Side-chain swaps in a minibinder against an HMA domain-containing protein

The starting design is a 75-residue helical minibinder that lays its second helix across a patch of target strands and a neighbouring helix, while its third helix meets an adjacent loop. Its target is an HMA domain-containing protein from a Flavobacteriales bacterium. All structures and changes in binding described here come from computation, not from measurement.

Target sequence: MKKNIIFLLISVSAALSSYAQKNNHTVFKELKAGTSARVTVDVAKYDATTILNLENELNAYFQKMSSEVVSSNRANELAVATTKKNITISYNDEIPVQDLISTFKKHGVSCRPKK

Starting binder sequence: SYILKAKIRRLGREILRILYAVGTGNPNVRRLIIKTDIYLDQADALDPEKQVEDLEDIYEQLEKVLRQAEALANQ

Along the binder's second helix, Arg30 and Ile34 rest against target Asn76, while Lys35, Ile38 and Tyr39 gather around target Ala81. Polar contacts surround this centre: binder Lys35 pairs with target Glu55, binder Asp37 and Asp41 pair with target Arg38, and binder Gln42 hydrogen-bonds to target Thr88. On the third helix, Asp54 and Asp57 hold the target loop running from Thr83 to Lys85. Each trial swaps binder residues in the working design, meaning the best one so far, and is compared with it.

Trial 1 combines p.Ile34Phe with p.Tyr39Phe and is predicted to weaken binding greatly. Binder Ile34 lies against target Asn76, Glu77 and Ala79, whereas Phe34 meets Ala79 and Ser90. Binder Phe39 keeps the tyrosine's packing but has no hydroxyl to bond with the backbone of target Thr82. The salt bridge from binder Asp37 to target Arg38 also disappears. The missing hydroxyl and the extra bulk at position 34 are both plausible costs, and this trial cannot separate them.

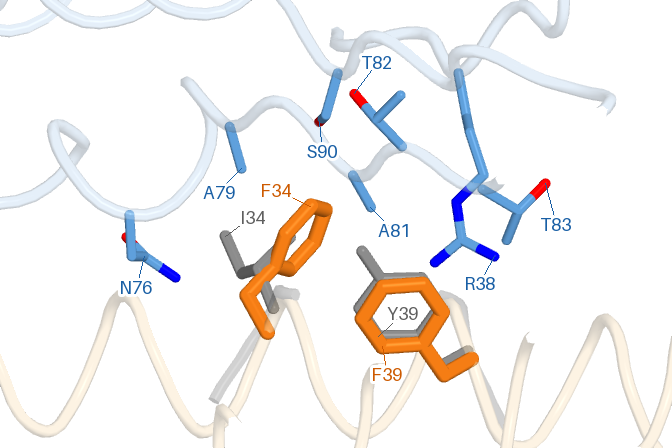
The p.Ile34Phe and p.Tyr39Phe swaps, with old side chains in gray, new ones in orange, and target residues including Asn76, Ala79 and Thr82 in blue. Throughout, dashed lines are the polar contacts of just the one model drawn; the discussion ignores those that don't recur across predictions.

In trial 2, p.Lys35Glu and p.Gln42Asp are strongly disfavored by the calculation. Binder position 35 still touches target Ala81, but it now places a negative charge beside target Glu55, its former salt-bridge partner. The shorter Asp42 loses the hydrogen bond to target Thr88 and hardly reaches it. Turning attraction into repulsion probably contributes, though the lost bond may matter too.

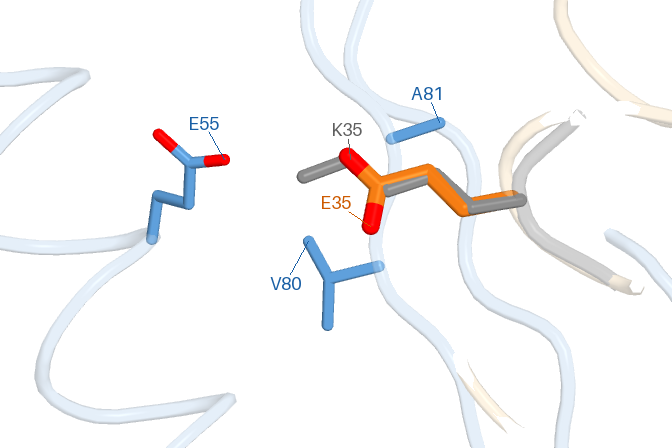
The p.Lys35Glu swap beside target Glu55, Val80 and Ala81.

Trial 3, p.Arg31Gln with p.Asp57Pro, is predicted to destabilize the complex severely. The variant cannot be placed reliably on the target, so only the old contacts offer clues. Binder Arg31 merely grazes the surface, while Asp57 sits against target Thr83 and Lys84 and bonds to the latter's backbone. Proline cannot supply that side-chain bond and tends to disrupt helices, making it the likelier culprit.

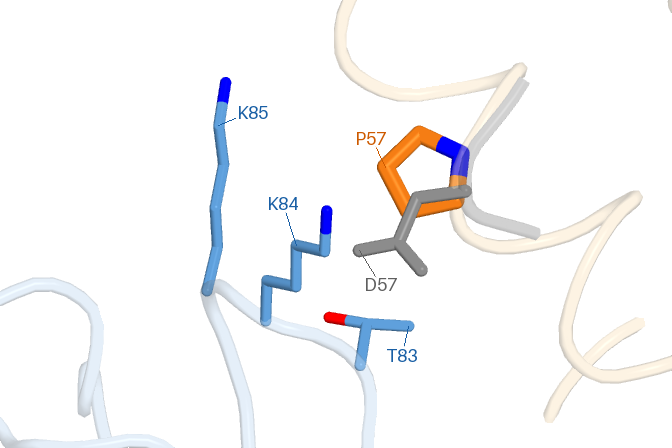
The p.Asp57Pro swap with target Thr83, Lys84 and Lys85.

With p.Ile38Leu alone, the trial 4 variant is predicted to bind much more weakly. Binder Ile38 fits among target Arg38, Ala81 and Thr88. Leucine keeps Arg38 and Ala81 but leaves Thr88 for Ala79, Val80 and Ser90, and binder Tyr39 loses touch with target Thr83. Leucine and isoleucine differ only in where they branch, so this site appears to select for shape as well as hydrophobicity.

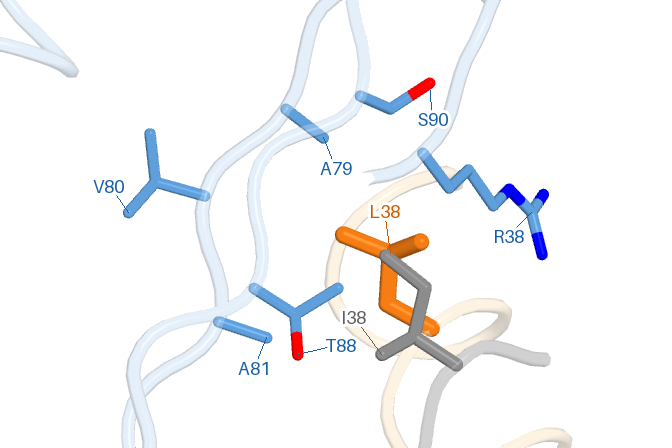
The p.Ile38Leu swap among target Arg38, Ala79, Ala81, Thr88 and Ser90.

Trial 5 pairs p.Gln42Ile with p.Asp54Tyr and is predicted to be very damaging. Isoleucine cannot replace the glutamine's hydrogen bond to target Thr88. Binder Tyr54 finds target Thr83 and bonds to target Asn86, but gives up the salt bridge with target Lys85, while binder Asp37 loses its link to target Arg38. The new contacts seem a poor exchange for the polar ones they displace.

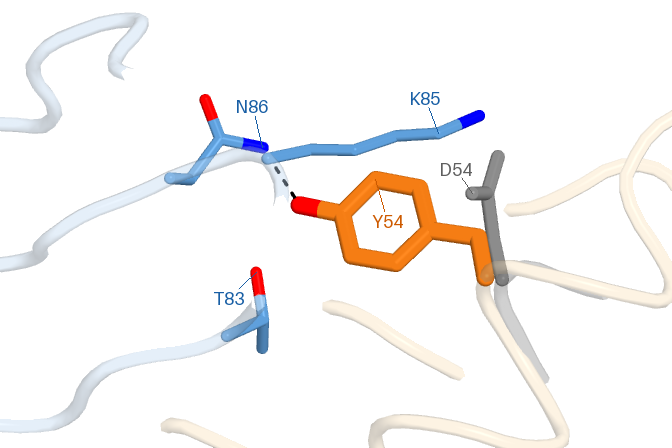
The p.Asp54Tyr swap near target Thr83, Lys85 and Asn86.

The calculation heavily disfavors p.Ile34Trp with p.Lys35Glu in trial 6. No trustworthy bound arrangement emerges. Tryptophan may be too large for the space binder Ile34 occupies beside target Asn76, Glu77 and Ala79, and glutamate again removes the positive partner of target Glu55. Either swap could be responsible.

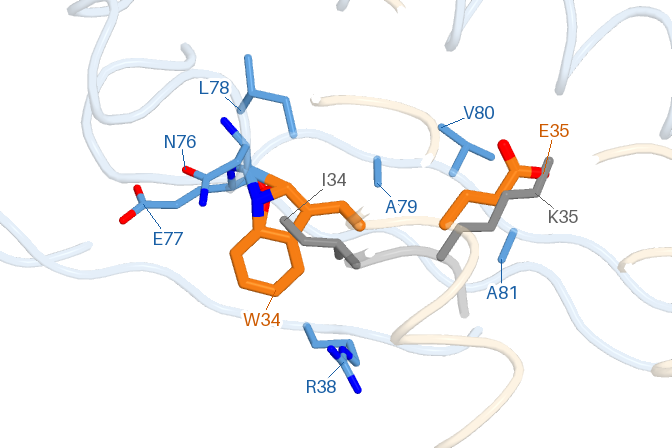
The p.Ile34Trp and p.Lys35Glu swaps along the target stretch from Asn76 to Ala81.

Trial 7 introduces p.Lys35Ala and p.Asp54Phe, which together are predicted to weaken binding sharply. The variant's position on the target is uncertain, but neither new side chain carries a charge. The binder therefore cannot keep its salt bridges from these positions to target Glu55 and Lys85, which may help to orient its second and third helices.

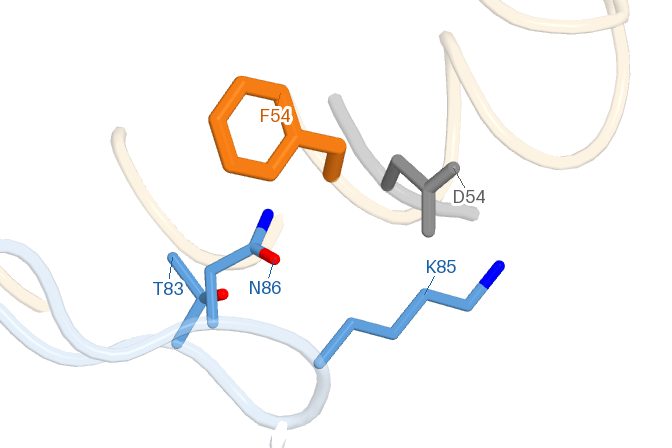
The p.Asp54Phe swap near target Thr83, Lys85 and Asn86, with the variant laid onto the earlier design's pose.

In trial 8, p.Asp57Gln is predicted to destabilize the complex substantially. Glutamine retains both the packing and the backbone hydrogen bond at target Lys84, and binder Arg31 even gains a bond to target Ser66. What goes is the contact with target Thr83, along with a negative charge beside a lysine-bearing loop. Those losses may matter, but the contacts do not fully explain so large an effect.

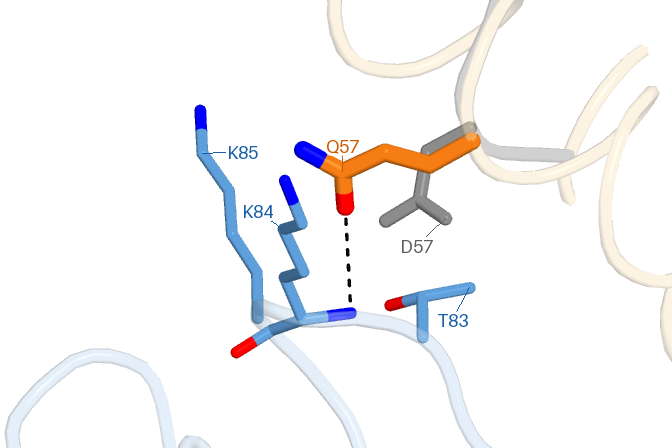
The p.Asp57Gln swap beside target Thr83, Lys84 and Lys85.

Trial 9 makes the swap p.Tyr39Arg, and the variant is predicted to bind far more weakly. Binder Tyr39 rests on target Ala81, Thr82 and Thr83 and bonds to the Thr82 backbone, whereas the arginine variant has no dependable placement. A flexible, charged chain is presumably a poor substitute for a flat ring that holds a hydroxyl in position.

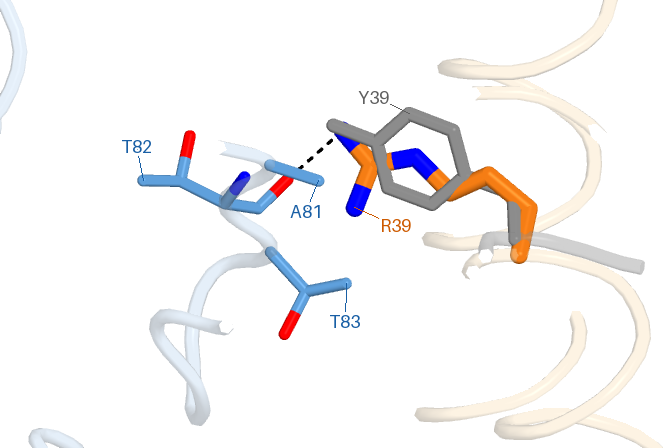
The p.Tyr39Arg swap with target Ala81, Thr82 and Thr83.

Trial 10 combines p.Arg30Ala with p.Arg31Met and is predicted to strengthen binding. The contacts change little and do not explain the gain: binder Ala30 still meets target Asn76, and Met31 only brushes target Leu78 and Ala79. Both new residues suit a helix, and removing arginines that form no salt bridge with the target may make this edge easier to bury. Neither swap can be credited alone, and both enter the working design.

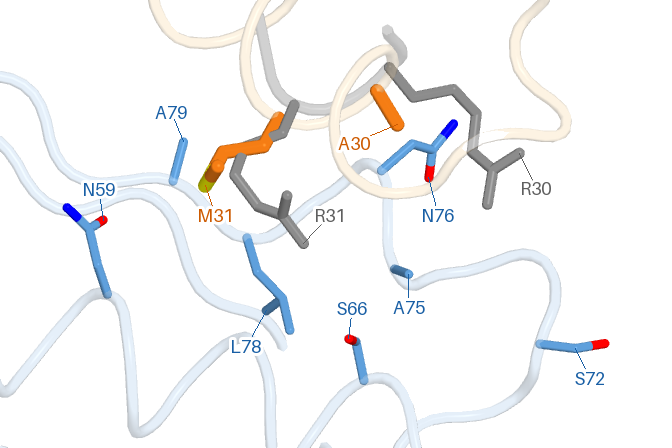
The p.Arg30Ala and p.Arg31Met swaps near target Ser66, Ala75, Asn76, Leu78 and Ala79.

In trial 11, p.Ile34Ala and p.Asp57Tyr are favored by the calculation. Binder Ala34 touches only target Asn76, but binder Ala30 now reaches target Ala75, and Met31 settles against target Gln63 and Ser66. A smaller residue at 34 may let this end of the helix sit closer. There are losses too: binder Tyr57 keeps its packing without the backbone bond to target Lys84, binder Asp37 parts from target Arg38, and binder Tyr39 leaves target Thr83. Both swaps are carried forward.

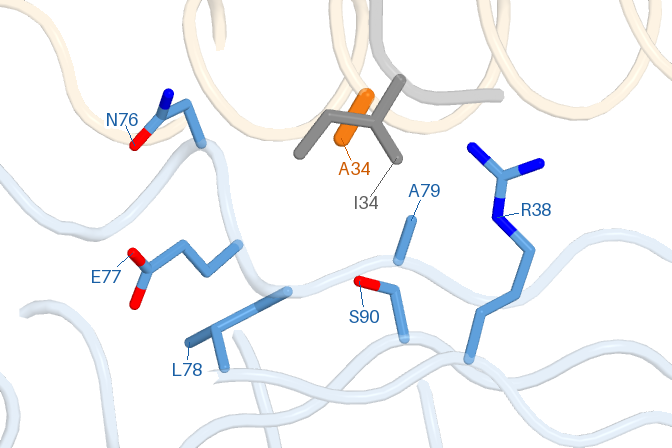
The p.Ile34Ala swap with target Asn76, Glu77, Ala79 and Ser90.

Trial 12, p.Tyr39Phe with p.Asp54Tyr, is predicted to be highly damaging. Binder Phe39 touches only target Ala81, losing both packing and hydrogen bond at Thr82. Binder Tyr54 trades the salt bridge with target Lys85 for a hydrogen bond and packing, and binder Lys35 slips off target Ala81. Each swap has now appeared in two disfavored pairs, which suggests, without isolating either, that the hydroxyl at 39 and the charge at 54 are useful.

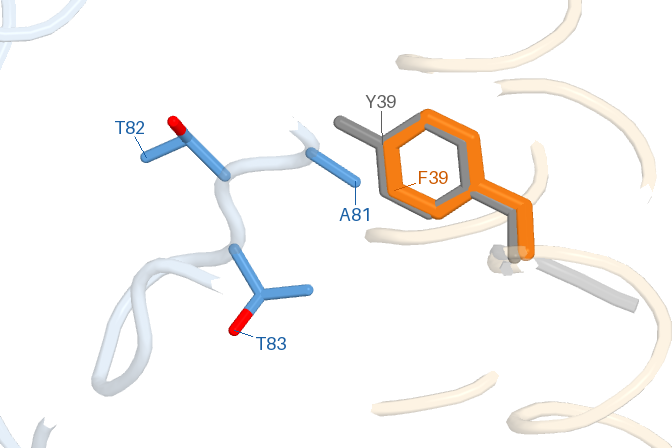
The p.Tyr39Phe swap beside target Ala81, Thr82 and Thr83.

The swap p.Lys35Phe in trial 13 is predicted to weaken binding drastically. No convincing bound structure is found. Lysine does two jobs here, laying its carbon chain on target Ala81 and offering its charged tip to target Glu55. Phenylalanine could at best do the first, and the earlier glutamate and alanine variants also fit a need for positive charge.

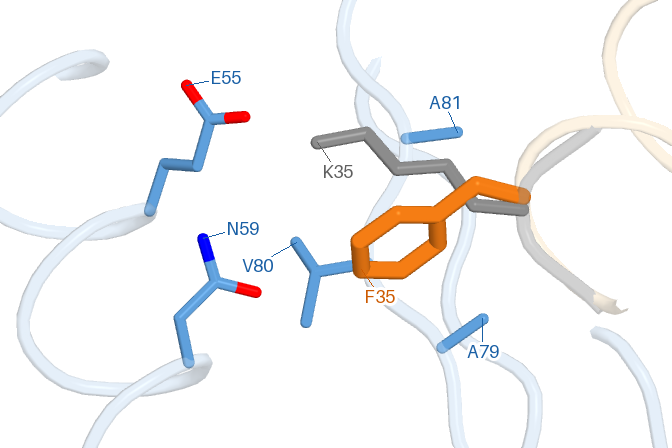
The p.Lys35Phe swap near target Glu55, Asn59 and Ala81, with the variant laid onto the earlier design's pose.

Trial 14 tests p.Ile38Gln, which the calculation strongly disfavors. The new contacts cannot be read with confidence. Glutamine would put a polar amide where isoleucine nestles among target Arg38, Ala81 and Thr88, and shielding such a group from water is usually costly unless it finds hydrogen-bond partners.

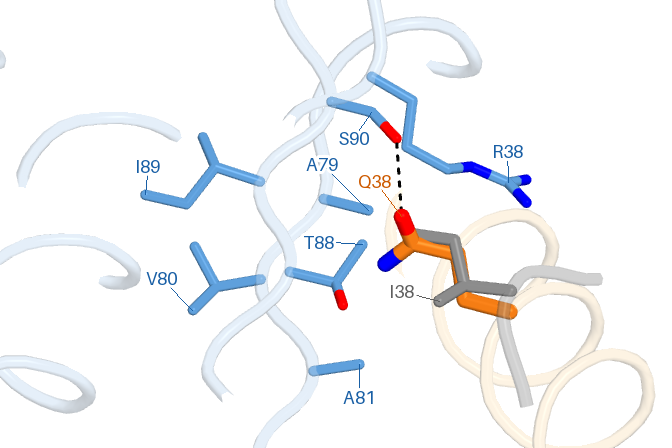
The p.Ile38Gln swap among target Arg38, Ala81, Thr88 and Ser90.

In trial 15, p.Ile38Trp and p.Tyr57Trp are predicted to destabilize the complex greatly. How this variant would sit is unresolved. Tryptophan probably overfills the isoleucine's site on the target strands, although the larger ring beside target Thr83 and Lys84 could share the blame.

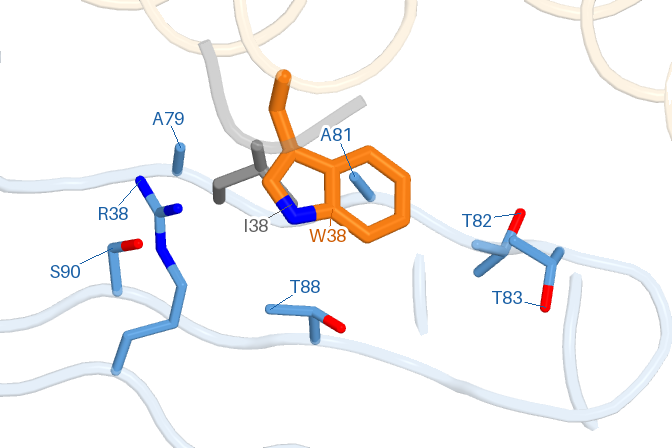
The p.Ile38Trp swap with target Arg38, Ala79, Ala81 and Thr88.

Trial 16 brings together p.Pro27Arg and p.Ile38Val, and the variant is predicted to bind much more weakly. Binder Arg27 lies against target Ser66 and Ser67, where proline made little contact. Valine keeps the isoleucine's partners, but binder Lys35 loses its hold on target Ala81. The smaller side chain may fill the site less well, or the arginine may be unwelcome at this edge; the contacts do not settle it.

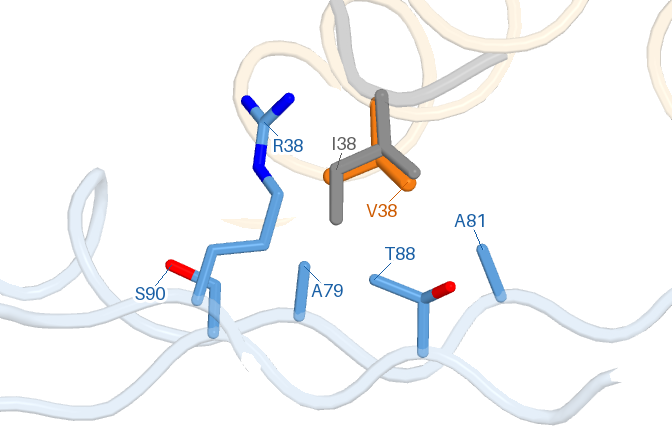
The p.Ile38Val swap beside target Arg38, Ala81 and Thr88.

Trial 17 applies p.Tyr57Asp and is predicted to be advantageous. The restored aspartate keeps the packing on target Thr83 and Lys84 and regains the bond to the Lys84 backbone. Since glutamine also made that bond yet fared poorly, aspartate's short reach and negative charge probably count as well. The swap is kept, and it clarifies trial 11: the working design now differs from that of trial 10 only by p.Ile34Ala, so the alanine brought the gain and the tyrosine came along with it.

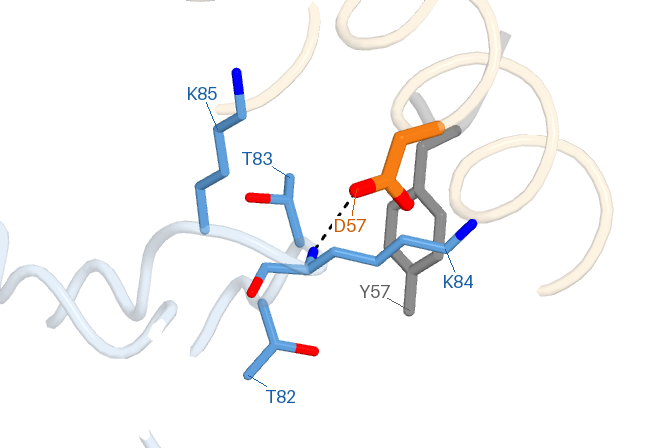
The p.Tyr57Asp swap along the target stretch from Thr82 to Lys85.

The best design overall comes from trial 17 and carries p.Arg30Ala, p.Arg31Met and p.Ile34Ala. It is predicted to bind far more tightly than the starting design. In its confidently modelled interface, binder Met31 lies among target Phe62, Gln63, Ser66, Ala75 and Leu78.

Final binder sequence: SYILKAKIRRLGREILRILYAVGTGNPNVAMLIAKTDIYLDQADALDPEKQVEDLEDIYEQLEKVLRQAEALANQ

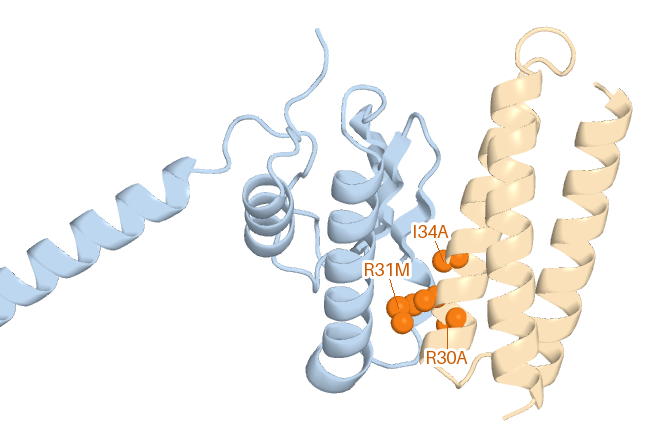
The whole final complex, with the target in pale blue, the binder in pale orange and the side chains that differ from the start as orange spheres.

Against this target, the predictions favor a binder with a precisely fitted centre: isoleucine at 38 against the target strands, tyrosine at 39 bonding to the backbone of target Thr82, and lysine at 35 facing target Glu55. They favor aspartates at binder positions 54 and 57 beside the target's Lys84 and Lys85, although 54 was only changed alongside other positions. The same caution applies to binder Gln42 and its bond to target Thr88. Binder Asp41 keeps its salt bridge with target Arg38 but was never tested, while the bridge from Asp37 appears dispensable.

Where the binder meets the target helices, the predictions favor small or flexible nonpolar side chains: alanine at 34, and alanine at 30 together with methionine at 31. They argue against reshaping position 38 even subtly, removing the charges at 35, 54 or 57, dropping the hydroxyl at 39, or adding aromatic bulk at 34, 35, 38, 54 or 57.